# Minibinder contacts with an AIG2-like protein from Pirellulaceae

The binder covered a largely nonpolar helical patch on the target, an AIG2-like family protein from Pirellulaceae, and a neighbouring pocket lined with tyrosines and charged residues. Two helices of the 63-residue binder lay against the patch, and its C-terminal tail reached into the pocket. All structures and binding outcomes described here were computed, not measured.

Target sequence: MSTFDHFAYGSNLSTSRLRARCPSARPLGVGYVVGRQLRFHKQGVDGTGKADAFYTGEHTDILWGVIYRSALEEKPILDACESLGDGYQHATVEVRLADRVVSTFLYQAMPHRIDAALQPADWYHQHVIDGAREHALPSDYQQMIHRWGKAIYTS

Starting binder: DEEFEEKRKEFWAKVKEGAKELLEMPGKPEEEIAAAQKRLRELLFSEEFKKYNPEILEEGVDV

Predicted starting complex, target first:
Amino acid sequence: MSTFDHFAYGSNLSTSRLRARCPSARPLGVGYVVGRQLRFHKQGVDGTGKADAFYTGEHTDILWGVIYRSALEEKPILDACESLGDGYQHATVEVRLADRVVSTFLYQAMPHRIDAALQPADWYHQHVIDGAREHALPSDYQQMIHRWGKAIYTS
Amino acid sequence: DEEFEEKRKEFWAKVKEGAKELLEMPGKPEEEIAAAQKRLRELLFSEEFKKYNPEILEEGVDV
Repeated sequence: MSTFDHFAYGSNLSTSRLRARCPSARPLGVGYVVGRQLRFHKQGVDGTGKADAFYTGEHTDILWGVIYRSALEEKPILDACESLGDGYQHATVEVRLADRVVSTFLYQAMPHRIDAALQPADWYHQHVIDGAREHALPSDYQQMIHRWGKAIYTS
Repeated sequence: DEEFEEKRKEFWAKVKEGAKELLEMPGKPEEEIAAAQKRLRELLFSEEFKKYNPEILEEGVDV
């Protein structure tokens, strides 16, 4: 019937997790947004870091994710789960798929909820890891997610 | 347990009612829309809802 699309890039990459809120959700495709970076700096209600689509404006910055389509009647539930207007706000983005660009929205952190010192809880971080694997996001991107916040040496 | 499932359905019905209300509110004053959004959020994050629907909001689900 009536539907809405959104770009998932955090724990909602996990289809089974998203379907707990949006039972009709189905992935339309893997894509990316230019000029944004994944950060885990949004303060959750539990005080831990949650994902954000942090706007940088840099052409080399890439945010990978999935466009999901869901029944329109499920959107207010998803908005409420994302604390629309307090935790997150909608932002219109251009998602780049293989041969085309699709305009949709994502949830970005409200500025007053950003805290660079935050770290994600292990359970939340694992959902993002699992969702990225589920949709076969690029392997170097999956490694970046896995290594988030860890002090490591890279060559 | 039948009693648990009846409570689970009852709470989920309240969530769906709140969502339906919000879908019908375009054009209403922003204060009224914000209040309805807040009520739905408070229901979803309530201890009672979490008791009967733990999988929906695992520890204050965000994005």

## The tail and the first helix

The first design made the changes I56V+E59F+V63E. Binder Ile56 had hydrogen-bonded through its backbone to target Arg21, Glu59 to target Trp123, and Val63 had sat among target Tyr9, Tyr88 and Tyr107, with backbone bonds to Ser11, Glu82 and Tyr124. Predicted affinity increased, making this the current lead. Val56 kept its bond and Phe59 lay against Trp123, but Glu63 retained only Tyr88, so the contacts did not readily explain the gain.

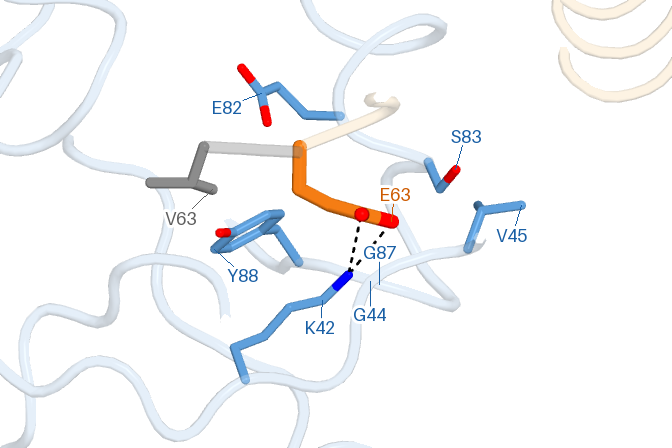
V63E near target Lys42, Glu82 and Tyr88, with the old binder laid onto the new pose; old side chains are gray, new ones orange and target residues blue. Here and below, any dashes link polar atoms that lie close in one sampled model; the text counts only contacts that most of the models share.

A19G+L23Y altered the first helix, where Ala19 rested on target Pro76 and Ile77, and Leu23 on Leu72, Glu73 and Pro76. The modelled interaction got weaker. Gly19 only grazed the surface and Tyr23 lost Pro76, suggesting a poorer fit; glycine also tends to destabilize helices.

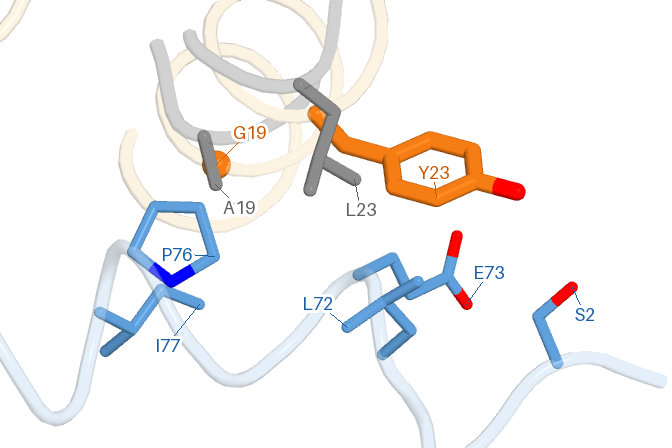
L23Y and A19G beside target Leu72, Glu73, Pro76 and Ile77.

L23F+F59L+G60Y changed the same leucine, together with Phe59, which lay on target Trp123, and Gly60, which skimmed target Val45. Predicted affinity fell sharply. Leu59 kept Trp123 and Tyr60 reached Val45, but Phe23 lost Pro76, as tyrosine had. An aromatic ring may fit poorly there, though the tail changes could also have contributed.

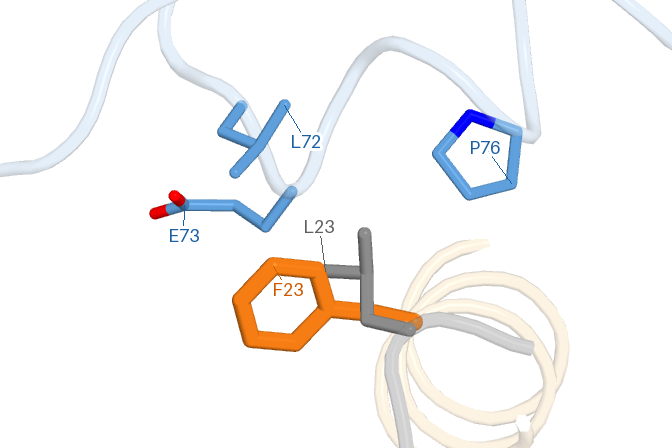
L23F beside target Leu72, Glu73 and Pro76.

F59E alone returned the residue on target Trp123 to glutamate. Predicted affinity was essentially unchanged, and the current lead kept Phe59. Glu59 also leaned on Trp123, so the phenyl ring probably contributed little to the earlier gain.

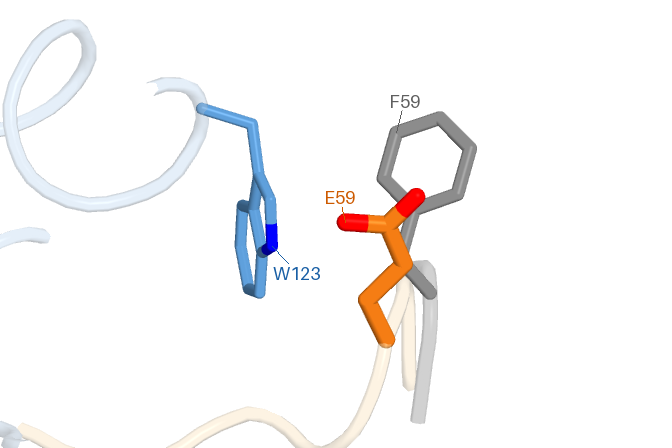
F59E beside target Trp123.

In V15I+V56D, the replaced valines had touched target Ile77 and bonded to target Arg21, respectively. Predicted affinity decreased greatly. Ile15 kept its contact, but Asp56 lost the backbone bond, and binder Glu55 and Leu57 left target Ala20 and Cys81. The added charge may have unseated this stretch of tail.

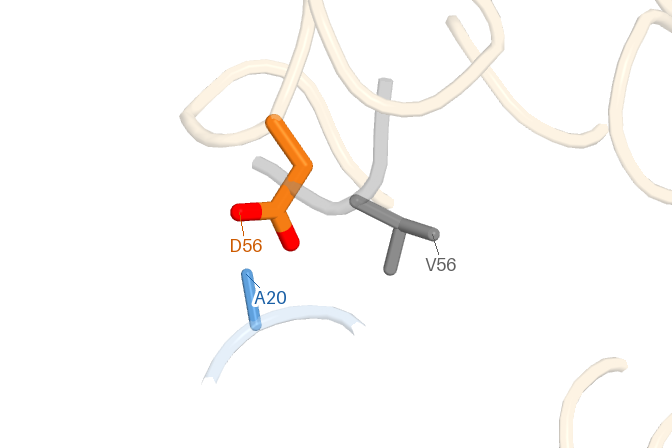
V56D near target Ala20, with the old binder laid onto the new pose.

V61F enlarged a tail residue that lightly touched target Arg17, Arg21 and Lys50. The modelled interaction became weaker. Phe61 merely brushed Arg21, Cys81 and Glu82, apparently adding bulk without finding a place to pack.

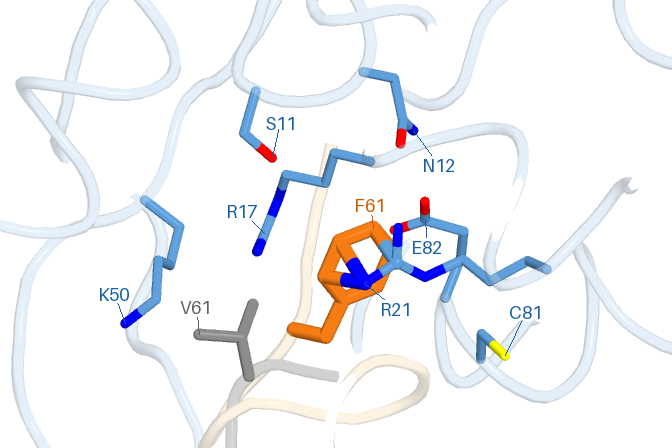
V61F among target Arg17, Arg21, Lys50, Cys81 and Glu82.

## The second helix and the tyrosine pocket

W12M+L40Q+E55F changed Trp12, in faint contact with target Ala20, Arg21 and Ile77; Leu40, on target Pro76 and Ala80; and Glu55, on target Ala20. Predicted affinity fell steeply and the binder shifted. Gln40 found no stable partner, Met12 grazed Ile77, and Phe55 moved onto Ile77 as binder Val15 and Ala19 left it. Both a polar residue at 40 and competition for Ile77 were plausible causes.

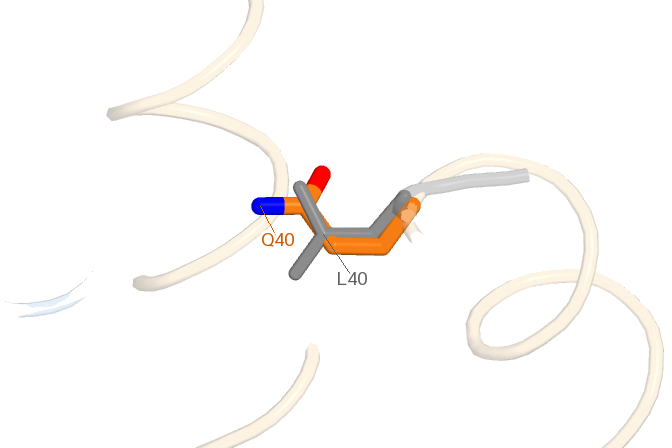
L40Q with the old binder laid onto the new pose and no target residue near enough to draw.

L44K+F59L+E63Q replaced the residues touching target Ala80, Trp123 and Tyr88, respectively. The modelled interaction got much weaker. Gln63 made backbone bonds in the pocket, but Lys44 had no lasting contact, Leu59 moved to target Ala80 and Cys81, and binder residues 55 to 57 lost their hold. Lysine probably suited the nonpolar patch poorly, although its effect was not isolated.

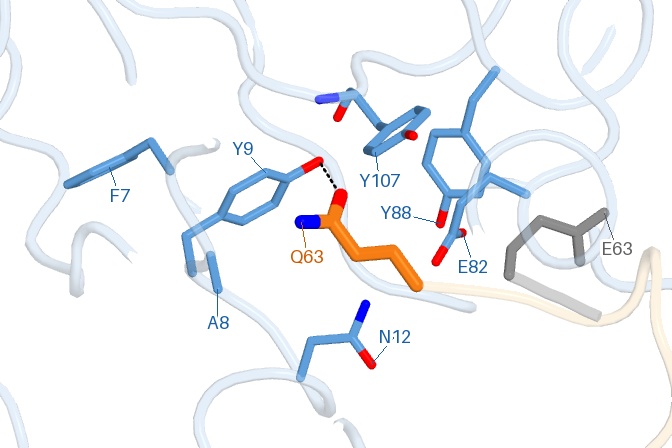
E63Q among target Tyr9, Asn12, Glu82, Tyr88 and Tyr107.

L23V+E63V shortened the leucine on target Leu72, Glu73 and Pro76 and replaced the glutamate on target Tyr88. Predicted affinity rose, and this design became the current lead. Val23 kept its predecessor's partners, while Val63 regained Tyr9, Tyr107 and the backbone bonds to Ser11, Glu82 and Tyr124. The reseated terminus may have helped, but the first design had improved while losing it, so Val23 could also have been responsible.

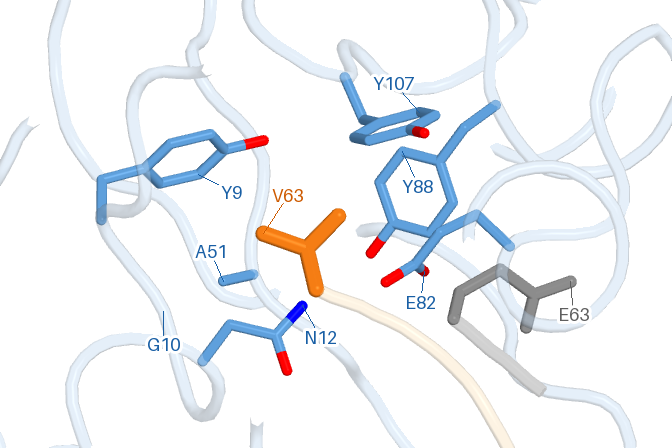
E63V among target Tyr9, Glu82, Tyr88 and Tyr107, with the old binder laid onto the new pose.

L44R+L57Q+G60P changed Leu44, on target Ala80 and Cys81; Leu57, also on Cys81; and Gly60, just reaching target Val45. Predicted affinity decreased sharply. The binder could not be placed reliably, leaving no contacts to interpret. Losing the leucines or stiffening the tail with proline could each have been costly.

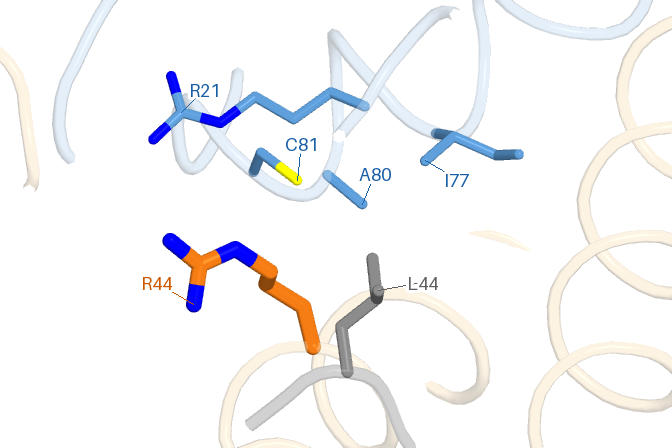
L44R near target Ala80 and Cys81, with the variant laid onto the earlier design's pose.

V61G removed a side chain that now rested on target Cys81. The modelled interaction got stronger, and the change was carried forward. Gly61 made only glancing contacts, but binder Val63 gained target Ala51. Given the result with phenylalanine, a small, flexible residue probably let the terminus settle more deeply.

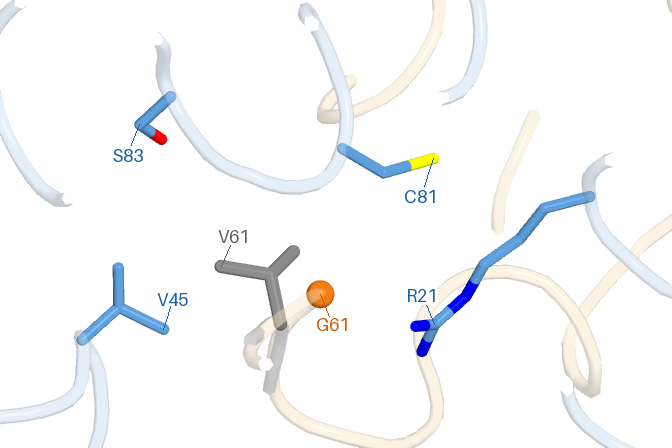
V61G near target Arg21, Val45, Cys81 and Ser83.

A19Q+L22I+V63Y altered Ala19, on target Pro76 and Ile77; Leu22, on Pro76; and Val63 in the pocket. A large fall in predicted affinity followed. Gln19 bonded to the backbone of target Glu73 and Ile22 kept Pro76, but Tyr63 lost the terminal hydrogen bonds and hardly engaged the pocket. Its ring was likely too large.

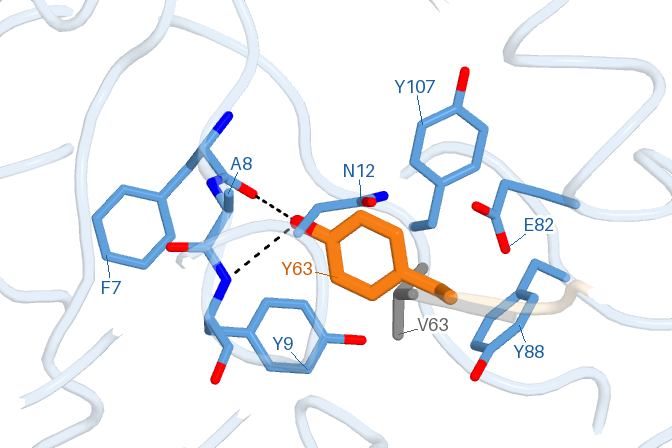
V63Y among target Tyr9, Glu82, Tyr88 and Tyr107.

V63T introduced a hydroxyl where valine touched the target's pocket tyrosines, Ala51 and Glu82. Predicted affinity held about level, and valine stayed. Thr63 packed less extensively but preserved the backbone bonds, presumably because it shares valine's size and branching.

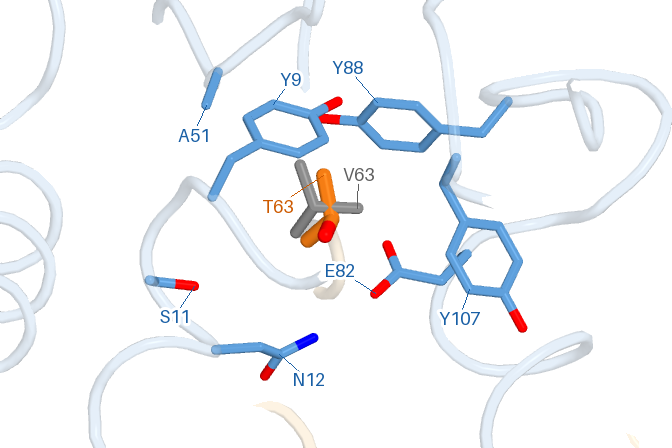
V63T among target Tyr9, Ser11, Glu82 and Tyr88.

## The helical patch and the pocket rim

K20H changed a first-helix lysine that scarcely reached target Glu73. The modelled interaction stayed about as strong, and the change was not kept. His20 had no consistent partner, as expected of a peripheral position.

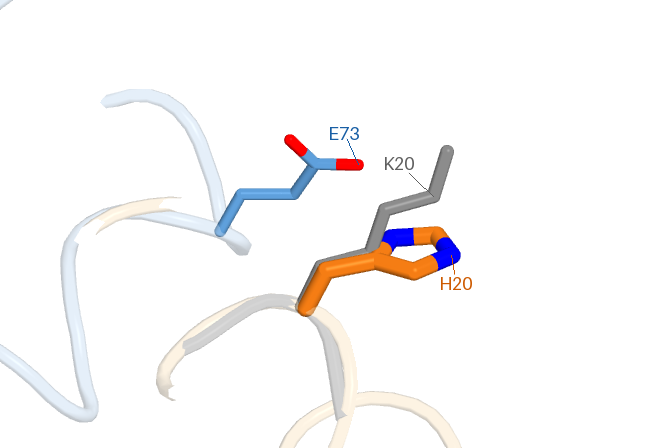
K20H near target Glu73.

L40W enlarged the second-helix leucine on target Pro76 and Ala80. Predicted affinity decreased. Trp40 added target Ile77, but binder Arg41 and Leu44 lost target Ser83 and Ala80, and binder Glu58 lost its bond to target His127. The indole may have propped the helix away from the surface.

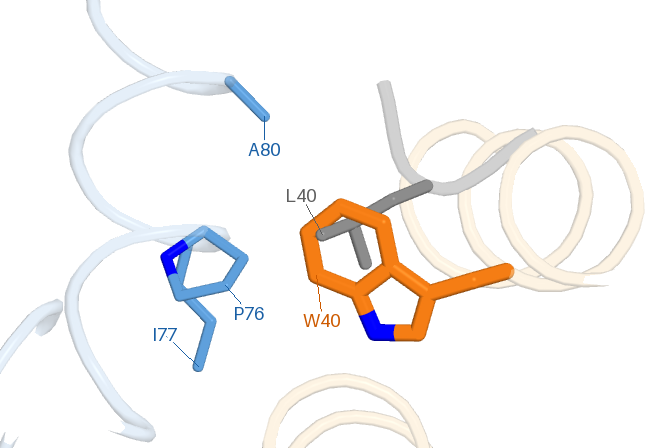
L40W against target Pro76, Ile77 and Ala80.

E55M+D62W replaced Glu55, on target Ala20, and Asp62, which formed a salt bridge with target Lys42 despite lying near the like-charged Glu82. The modelled interaction became far weaker. Met55 took over the backbone bond to target Arg21 from Val56, and Trp62 lay against target Arg17, Arg21, Lys50 and Tyr124. The Lys42 bridge vanished, as did that between binder Glu58 and Arg17, suggesting that added packing could not replace charge pairing.

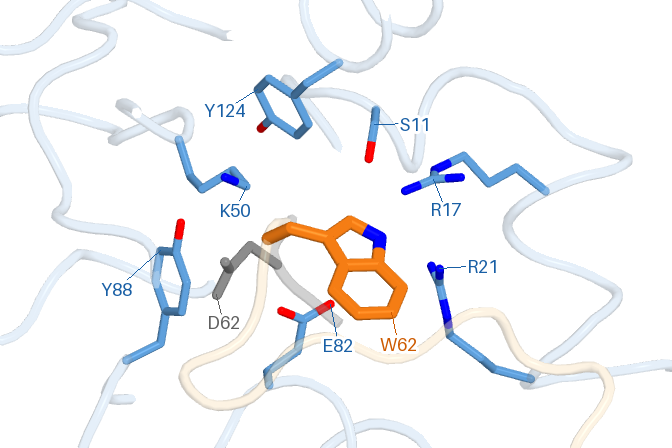
D62W among target Arg17, Arg21, Lys50 and Tyr124.

V15A+A19L+G60Y changed Val15 and Ala19, both on target Ile77, and Gly60, loosely near target Arg17, Arg21 and Val45. Predicted affinity fell heavily. No dependable binding arrangement emerged, so the cause remained unclear; either the reshaped helix face or a bulkier tail might have been responsible.

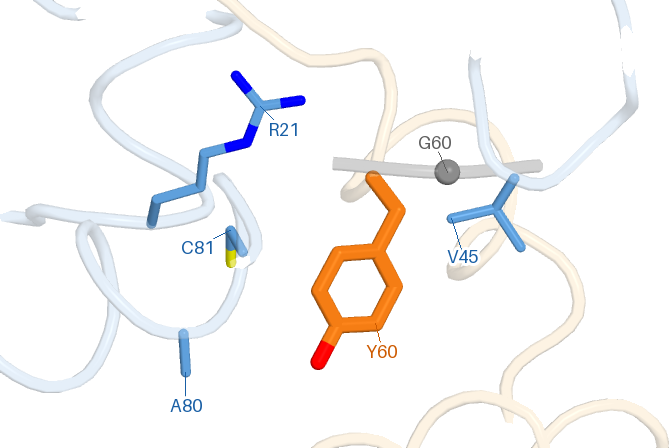
G60Y near target Arg21, Val45, Ala80 and Cys81.

L22F+G61Y put aromatic rings in place of Leu22, on target Pro76, and Gly61, which skirted target Arg21, Cys81 and Glu82. Predicted affinity decreased greatly. Phe22 kept Pro76 while binder Val23 lost it, and Tyr61 touched target Val45 while binder Val63 lost target Ala51. The latter loss again suggested that bulk at 61 hindered the terminus.

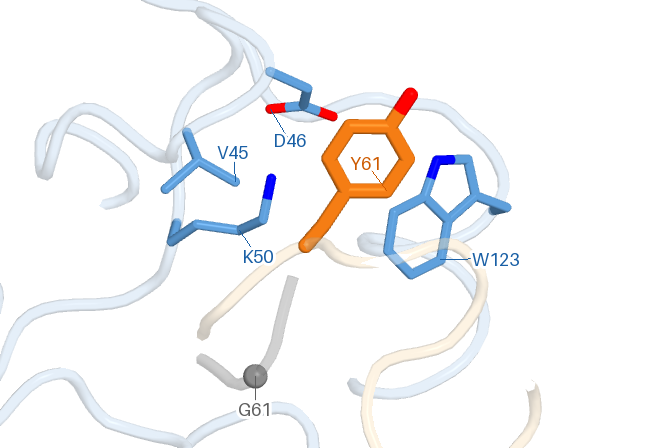
G61Y near target Val45, Asp46, Lys50 and Trp123, with the old binder laid onto the new pose.

## What the predictions favor

The best design was the one produced by V61G, differing from the start by L23V+I56V+E59F+V61G. Its predicted affinity was far higher, and its interface was modelled with confidence.

Final binder: DEEFEEKRKEFWAKVKEGAKELVEMPGKPEEEIAAAQKRLRELLFSEEFKKYNPEVLEFGGDV

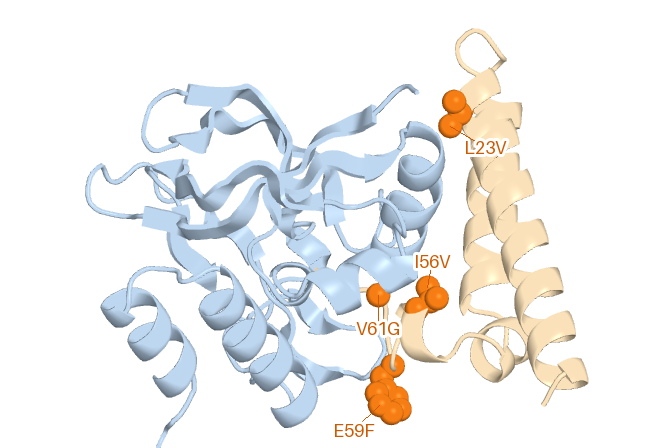
The final complex, with the target pale blue, the binder pale orange and side chains that differ from the start as orange spheres.

On the target's helical patch around Pro76, Ile77, Ala80 and Cys81, the predictions favored compact aliphatic binder residues: Val15, Ala19, Leu22, Val23, Leu40, Leu44 and Leu57. Designs with aromatic or polar replacements there fared worse, although only L40W was tested alone.

In the tail, they favored a backbone bond from Val56 to target Arg21, acidic residues at 58 and 62 facing target Arg17 and Lys42, and valine or threonine at 63, with its backbone bonded to target Ser11, Glu82 and Tyr124. Position 59 accepted phenylalanine or glutamate against target Trp123. Glycine was preferred at 61 and, on less direct evidence, at 60. The main things to avoid were large rings at positions 60 to 63 and added bulk or charge against the helical patch.